# Mutating a nanobody against a Moraxella single-stranded DNA-binding protein

The starting design was a 126-residue nanobody directed at a single-stranded DNA-binding protein from Moraxella.

Target sequence: MKMLVESINRVKRSGKSKNGNDYTIDVTEVVVKVPYDNADGFGSKFITYPYGKSDNFEKLQTLRGKLPIELDIELGSELNQYSQPVTVVNDIKLPTVKTA

Starting nanobody: QVQLVESGGGLVQAGGSLRLSCAASGNLGKLKIMGWYRQTPGSQRELVATILLYRALIAGNTNYVDSVKGRFTISGDNAKNTVYLQMSSLKPEDTAVYYCNLENFPEGSDDSNDYWGQGTQVTVSS

Predicted structure:
């Protein structure tokens, strides 16, 4: 579906916490702007979807300087470690550069 | 400010099961580490199980002490900032006070703020 992409973020962090827990996080975040207009409110909301790991951020580097832009995004559902569904980006179709 | 609400615990026979829960509320960041530590009189608190919670993650890494692997399972509900410890095949040596812990990371910081629950007694009879 076509969605207005506002920003793309890489979150890759690791370390050892104060209590000695090793932790890692490795995700690409796609932030979309969604309009809403109903009886209780109107304007826009921002929704953040995970798009795999930070390696997917590298695939999106061609969008640098071009946001916000409308992109064709495939949303899906994946199970977290608790067997709960989470909405994710499965694929993003990037614009093809055409030579005039 | 942050608050932790613990529940669960009690007395159970060896081989039995218990489920602990801990709900965090207040000014929480996107990145958190939550879990349980346990303590017996005269000893330091020992890590039991922890889980990384991050908004929009599919899966976060978990840590367990070796003595509970295969018997205890930590899980979480990111929407409720709540974690659960399912304790199965309980042994008398699991008898301890179990403390919920939250390490809350402010946005953009590698430094965390540390919060502890009041503690819940778990007693496993032989």
């Amino acid at each position: 579906m076509k969605m207005l992409v506002e920003s793309i973020n890489r979150v890759k962090r690791s370390g050892k916490s104060k209590n000695g827990n090793d932790y890692t996080i490795d995700v690409t975040e796609v932030v979309v702007k969604v309009p809403y207009d109903n009886a209780d409110g109107f304007g826009s909301k921002f929704i953040t979807y995970p798009y795999g790991k930070s390696d997917n951020f590298e695939k999106l580097q061609t969008l640098r300087g071009k946001l916000p832009i409308e992109l064709d995004i495939e949303l899906g559902s994946e199970l977290n470690q608790y067997s709960q569904p989470v909405t994710v980006v499965n694929d993003i179709k990037l614009p093809t550069v055409k030579t005039a | 400010q942050v608050q932790l609400v613990e529940s669960g615990g009690g007395l159970v026979q060896a081989g039995g099961s218990l489920r602990l829960s801990c709900a965090a509320s207040g000014n929480l960041g996107k990145l958190k580490i939550m879990g349980w530590y346990r303590q017996t009189p005269g000893s330091q608190r020992e890590l039991v199980a922890t889980i990384l919670l991050y908004r929009a993650l599919i899966a976060g890494n978990t840590n367990y002490v070796d003595s509970v692997k295969g018997r205890f399972t930590i899980s979480g509900d990111n929407a409720k900032n709540t974690v659960y410890l399912q304790m199965s095949s309980l042994k008398p040596e699991d008898t301890a006070v179990y403390y919920c812990n939250l390490e809350n990371f402010p946005e953009g910081s590698d430094d965390s703020n540390d919060y502890w629950g009041q503690g819940t007694q778990v007693t496993v009879s032989s």

Numbering runs sequentially along each chain, without an antibody scheme. All structures and binding effects described here were computed, not measured.

The nanobody lay across several target strands and their adjoining loops. Its CDR3 met the target's polar R13, S17, K18 and N19, while CDR2 rested against Y23, I25, E29 and Y82. Framework residues added hydrogen bonds around target N21 and D22. Each mutant was compared with its parent, the best design up to that point.

## 1. L52W and L57F

In CDR2, L52 packed against target Y23, while L57 only grazed target V27 and V86. The two mutations gave a large predicted gain in affinity, and this mutant became the parent.

W52 reached across target Y23, T24 and I25, and F57 settled against T48, P50 and V86. The broad aromatic rings probably covered strand surface that the leucines had left exposed, although their separate contributions were not resolved.

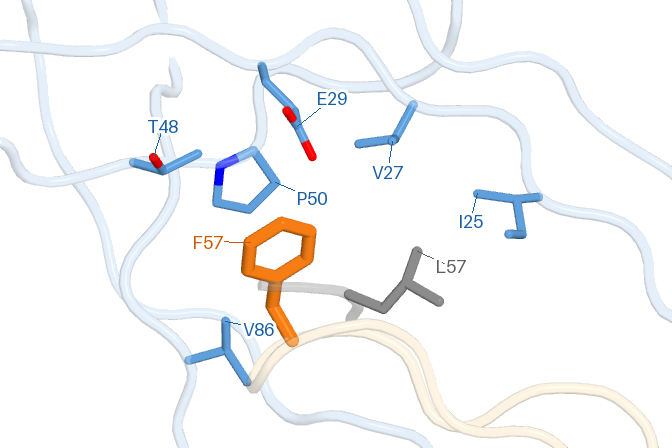
L57F is shown near target V27, T48, P50 and V86, with the old side chain gray, the new one orange and target residues blue. These views use one predicted model apiece and draw its polar contacts as dashes; the text counts only contacts that most of the models share.

## 2. L53W, S109M and S112E

L53 in CDR2 had no lasting target contact. In CDR3, the backbones of S109 and S112 hydrogen-bonded to target R13 and K18, respectively. The computed verdict was improved binding, and all three mutations were carried forward.

W53 also made no lasting contact, but M109 packed against target R13. E112 kept the backbone bond, packed against target S17 and K18, and added a hydrogen bond to the K18 backbone. The longer CDR3 side chains may have gripped this edge better.

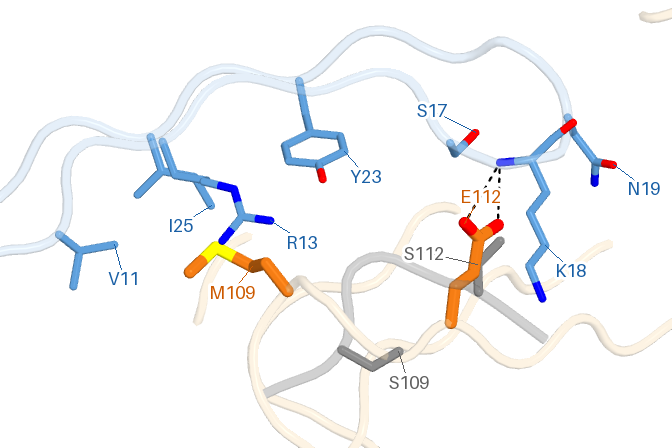
S112E and S109M are shown with target R13, S17 and K18.

## 3. L31V and I51L

L31 in CDR1 packed against the parent's target contacts Y23 and I25, and I51 in CDR2 against target Y82. With these mutations introduced, binding was predicted to be greatly impaired.

L51 still met target Y82, but V31 only brushed I25, and binder W52 lost a hydrogen bond to the target D22 backbone. Valine was probably too short for this hydrophobic patch, though I51L may have contributed.

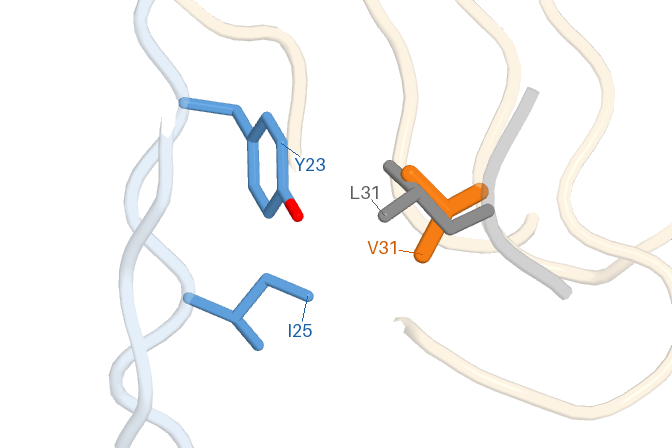
L31V is shown beside target Y23 and I25.

## 4. W52L, F57L and E112S

These reversions removed W52 from target D22 through I25, F57 from target V27, E29, T48 and P50, and E112 from target S17 and K18. The variant probably bound far less strongly.

L52 touched only target Y23, L57 met P50 and V86, and S112 kept just its backbone bond to K18. Smaller side chains apparently left all three sites less well covered.

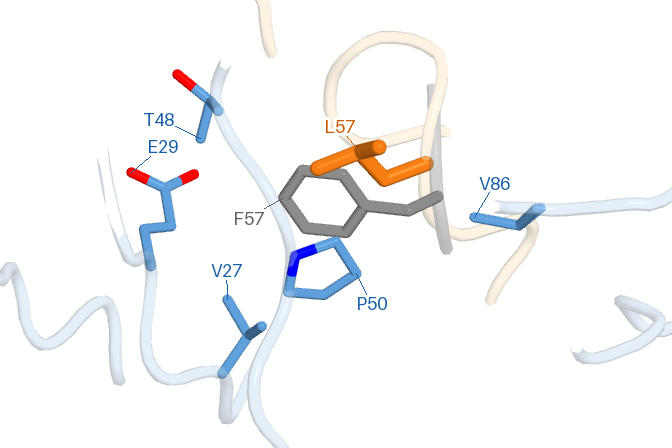
F57L is shown among target V27, E29, T48, P50 and V86.

## 5. L28I and M109E

L28 in CDR1 had no persistent target contact, whereas M109 packed against target R13. When both were changed, modelled binding rose, and this mutant became the parent.

Neither I28 nor E109 held a steady contact, and binder D110 lost its salt bridge to target R13. The contacts did not explain the gain.

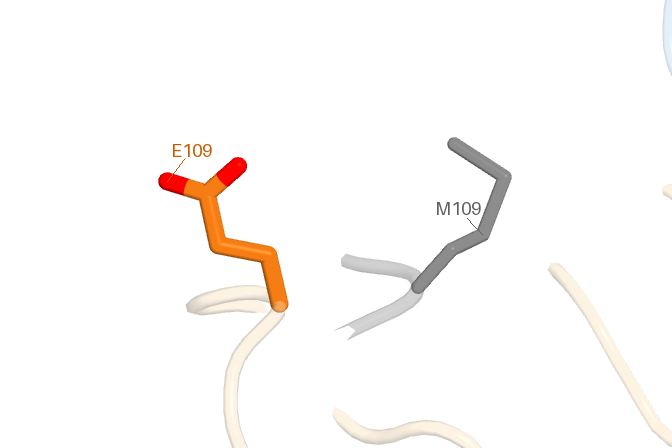
M109E is shown with the old binder laid onto the new pose and no target residue near enough to draw.

## 6. I33P, T50K and Y54H

I33 in CDR1 and T50 in CDR2 packed against target N21, with T50 also hydrogen-bonding to it. Y54 lay against target I25 and E29 and hydrogen-bonded to E29. The predicted effect, judged against the parent, was a large reduction in binding.

No reliable pose emerged. Proline may have distorted CDR1, lysine may have crowded target N21, or histidine may have fallen short of E29.

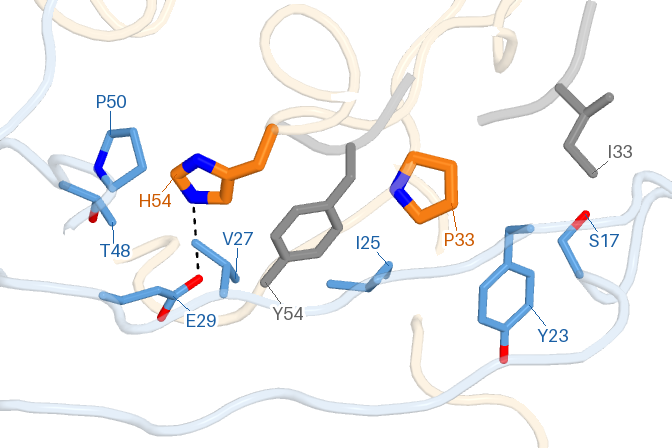
Y54H and I33P are shown with target Y23, I25, V27 and E29.

## 7. F57L and D114N

F57 covered target V27, E29, T48 and P50, and D114 in CDR3 hydrogen-bonded to target N19. The likely result was a large loss of affinity.

N114 preserved the hydrogen bond, while L57 lost target V27. This pointed toward the missing ring, although removing the aspartate's charge could also have mattered.

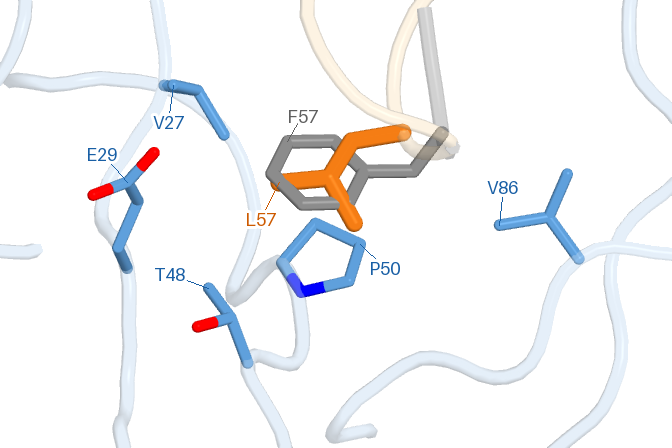
F57L is shown against target V27, E29, T48 and P50.

## 8. I33A and F57N

I33 rested on target N21, and F57 on the patch around target T48 and P50. By the computed verdict, binding worsened greatly.

A33 made no lasting contact, and N57 touched only target V86. Alanine probably lacked reach, and a small polar amide seemed a poor substitute for a ring on this partly hydrophobic surface.

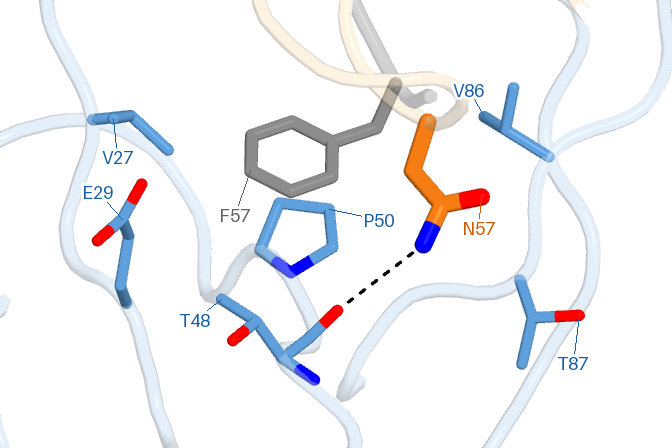
F57N is shown near target V27, T48, P50 and V86.

## 9. T50R and A59W

T50 hydrogen-bonded to target N21. A59, also in CDR2, packed against target Y82 and bonded through its backbone to Q81. With both enlarged, binding was expected to be impaired.

Both kept their contacts, and R50 added a hydrogen bond to the target N19 backbone. However, binder Y37 lost its bond to target N21, and W52 lost its packing against target I25. The extra bulk may have displaced these neighbors.

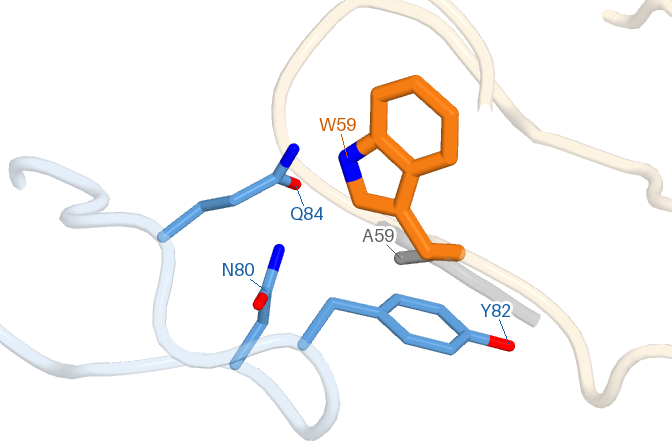
A59W is shown beside target N80, Y82 and Q84.

## 10. R55P, F57L and E103R

R55 in CDR2 formed a salt bridge with target E29, alongside the packing of F57. E103 in CDR3 hydrogen-bonded to target S17, N21 and the backbone of K18 and N19. This variant was predicted to bind much less strongly.

Its placement was too uncertain to assign contacts. Proline could not form the salt bridge, leucine offered less surface, and arginine could not replace glutamate as a hydrogen-bond acceptor. Any of these might have been responsible.

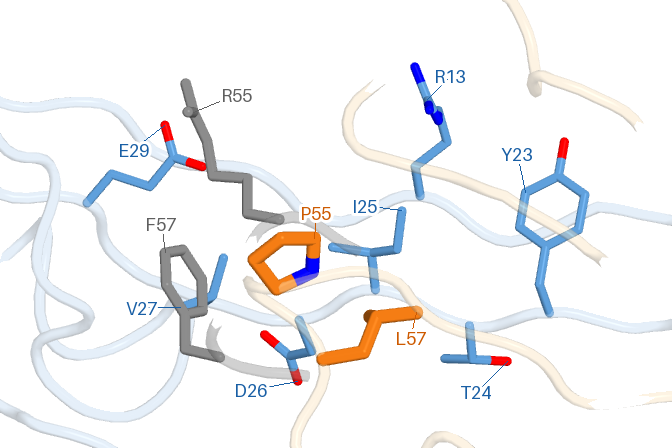
F57L and R55P are shown near target I25, V27 and E29, with the variant laid onto the earlier design's pose.

## 11. T50Y, E103S and F105L

T50 and E103 both hydrogen-bonded to target N21, with E103 also engaging S17 through N19. F105 in CDR3 packed against target Y23. Modelled binding dropped steeply.

L105 still met target Y23, but Y50 packed against N21 without a hydrogen bond, and S103 scarcely reached N19. Dismantling this polar network was the likeliest cause.

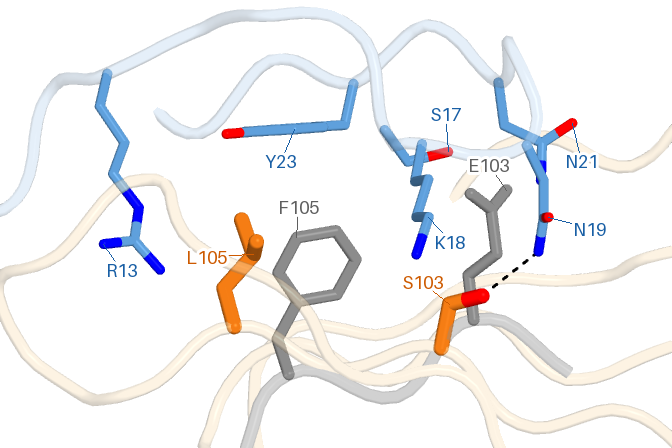
E103S and F105L are shown with target S17, K18, N19, N21 and Y23.

## 12. L31Y, W52L and F57L

L31 and W52 shared target Y23 and I25, while F57 covered the patch from V27 to P50. The computed effect relative to the parent was a large reduction in binding.

The nanobody shifted. Y31 packed against target V11 and I25 and hydrogen-bonded to E29, but binder Y54 and R55 lost contacts with that glutamate. L52 met only target Y23, and L57 moved to N80. The new tyrosine apparently could not offset the loss of both CDR2 aromatics.

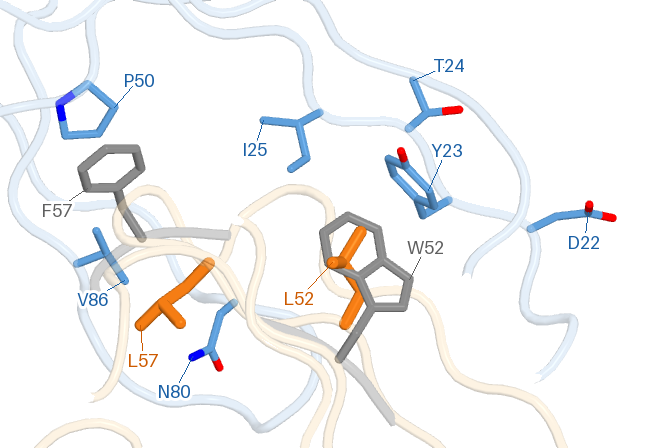
F57L and W52L are shown with target Y23, I25, P50 and N80.

## 13. F57S and N101F

F57 packed around target T48 and P50, and N101 in CDR3 hydrogen-bonded to target N19. The prediction was a large loss of affinity.

S57 retained only target P50. F101 merely grazed target N21, to which binder Y37 and T50 no longer hydrogen-bonded. A ring had probably been removed where it was useful and added where it disturbed polar contacts.

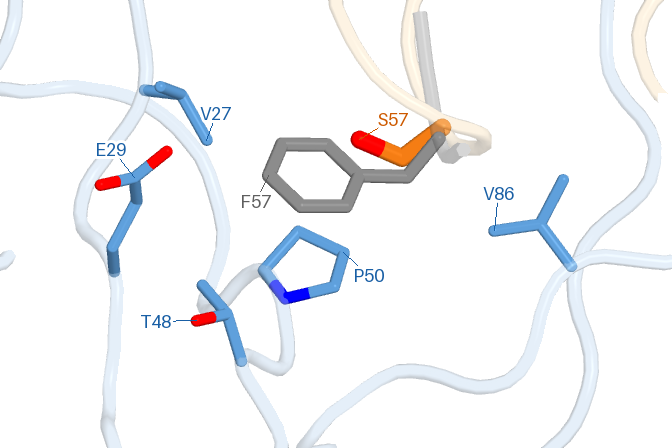
F57S is shown among target V27, E29, T48 and P50.

## 14. W52L and F57L

W52 spanned target D22 through I25, and F57 touched target V27, E29, T48 and P50. With only this pair reverted, the modelled verdict was much worse binding.

L52 kept target Y23 and I25, and L57 only P50. Binder A59 and G60 also lost backbone bonds to the target's Q81–Y82 loop, suggesting that the aromatic pair helped seat the adjoining stretch of the nanobody.

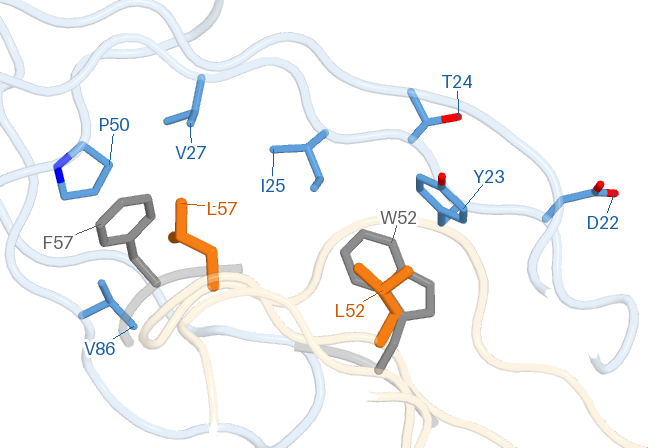
F57L and W52L are shown with target Y23, I25, V27 and P50.

## 15. L31V and D114I

L31 bridged target Y23 and I25, and D114 hydrogen-bonded to target N19. Introducing these mutations was predicted to impair binding.

V31 touched only target Y23, and I114 packed against K18 instead of bonding to N19. As in mutant 3, binder W52 lost its bond to target D22, again suggesting that valine was too short, though the lost aspartate could share the blame.

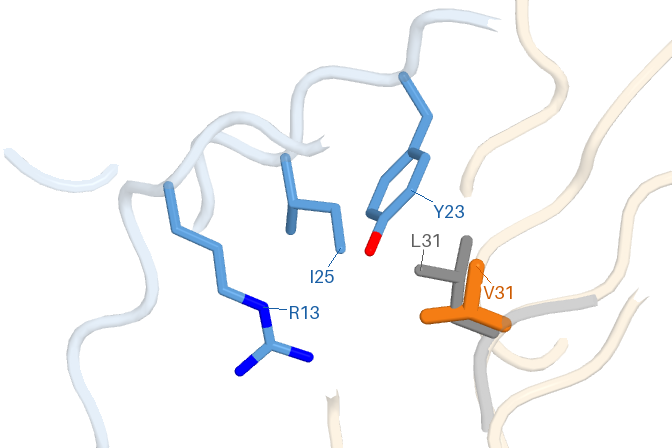
L31V is shown near target R13, Y23 and I25.

## 16. W52H and E103L

W52 covered target Y23 through I25 and bonded to the D22 backbone, while E103 bonded along the target's S17–N21 turn. The variant probably bound far more weakly.

No dependable pose was found. Histidine offered a smaller ring and leucine no side-chain hydrogen bonding, so both regions may have loosened.

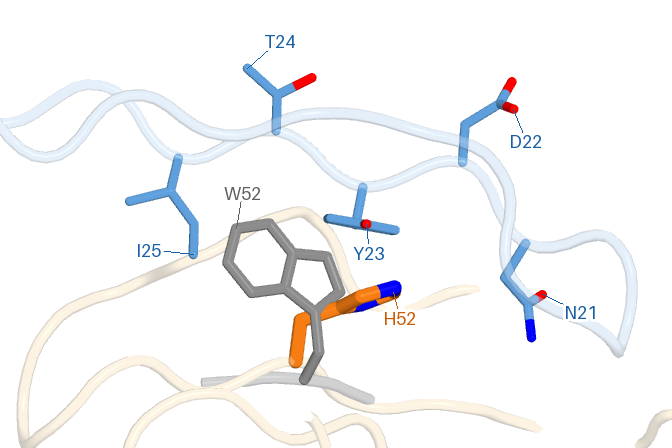
W52H is shown beside target D22, Y23, T24 and I25.

## 17. F105R and D114Y

F105 packed against target Y23, and D114 bonded to target N19. With these CDR3 mutations, computed binding fell sharply.

R105 only skimmed target K16, S17, K18 and Y23, while Y114 packed against K18. Binder Y37 lost its bond to target N21. Adding positive charge and removing negative charge probably suited this lysine-bearing turn poorly.

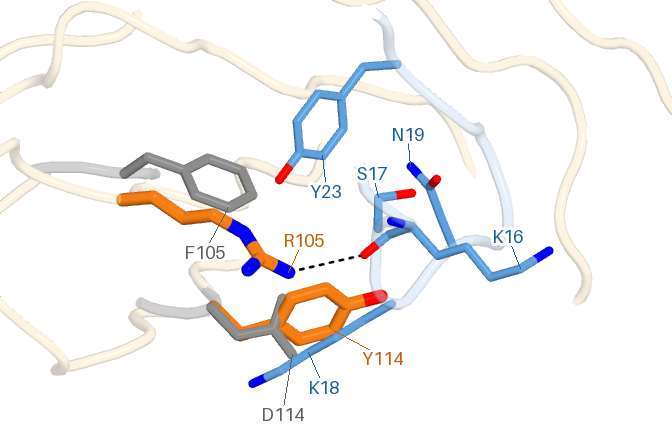
F105R and D114Y are shown with target K16, K18, N19 and Y23.

## 18. L31R and F57L

L31 sat on target Y23 and I25, and F57 on V27, E29, T48 and P50. The expected effect against the parent was a large reduction in binding.

The complex could not be modelled with confidence. A charge on the hydrophobic patch may have compounded the loss of the ring.

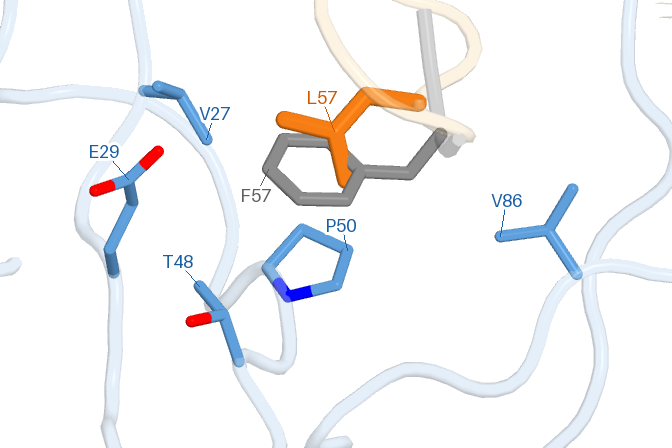
F57L is shown near target V27, T48, P50 and V86.

## 19. I33F, Y54S and F105L

I33 touched target N21, Y54 engaged target I25 and E29, and F105 lay against target Y23. The likely outcome was a large loss of affinity.

No trustworthy pose resulted. Phenylalanine may have crowded target N21, while serine probably lacked the reach to bridge I25 and E29.

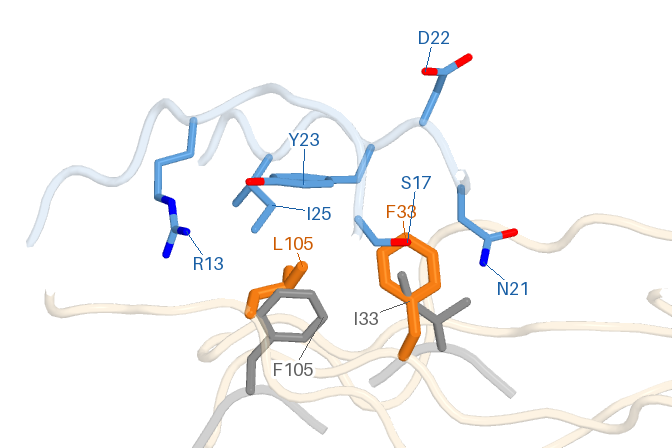
I33F and F105L are shown with target S17, N21, Y23 and I25.

## The final design and the target's preferences

The best design was mutant 5, carrying L28I, L52W, L53W, L57F, S109E and S112E. It had a confidently modelled interface and was predicted to bind far better than the starting nanobody.

Final nanobody: QVQLVESGGGLVQAGGSLRLSCAASGNIGKLKIMGWYRQTPGSQRELVATIWWYRAFIAGNTNYVDSVKGRFTISGDNAKNTVYLQMSSLKPEDTAVYYCNLENFPEGEDDENDYWGQGTQVTVSS

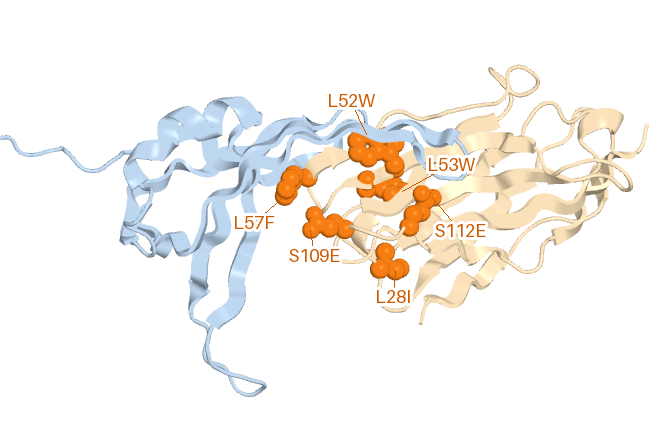
The whole final complex is shown with the target pale blue, the binder pale orange and side chains that differ from the start as orange spheres.

Most clearly, the predictions favored large aromatics in CDR2: W52 over target Y23 through I25, and F57 over V27, E29, T48 and P50. The best design also used L31 and F105 for hydrophobic packing on target Y23, and Y54 and R55 as polar partners for target E29.

Around target S17 through N21, the predictions favored hydrogen-bonding side chains: binder T50, N101 and the acidic E103, E112 and D114, with I33 packing alongside. Binder I28, W53 and E109 had no steady contacts to explain their presence.

Because mutations always came in groups, preferences at single positions remained inferences. The predictions argued against shrinking binder positions 52 and 57, shortening L31, crowding target N21, and replacing the CDR3 acids with hydrophobic or positive side chains.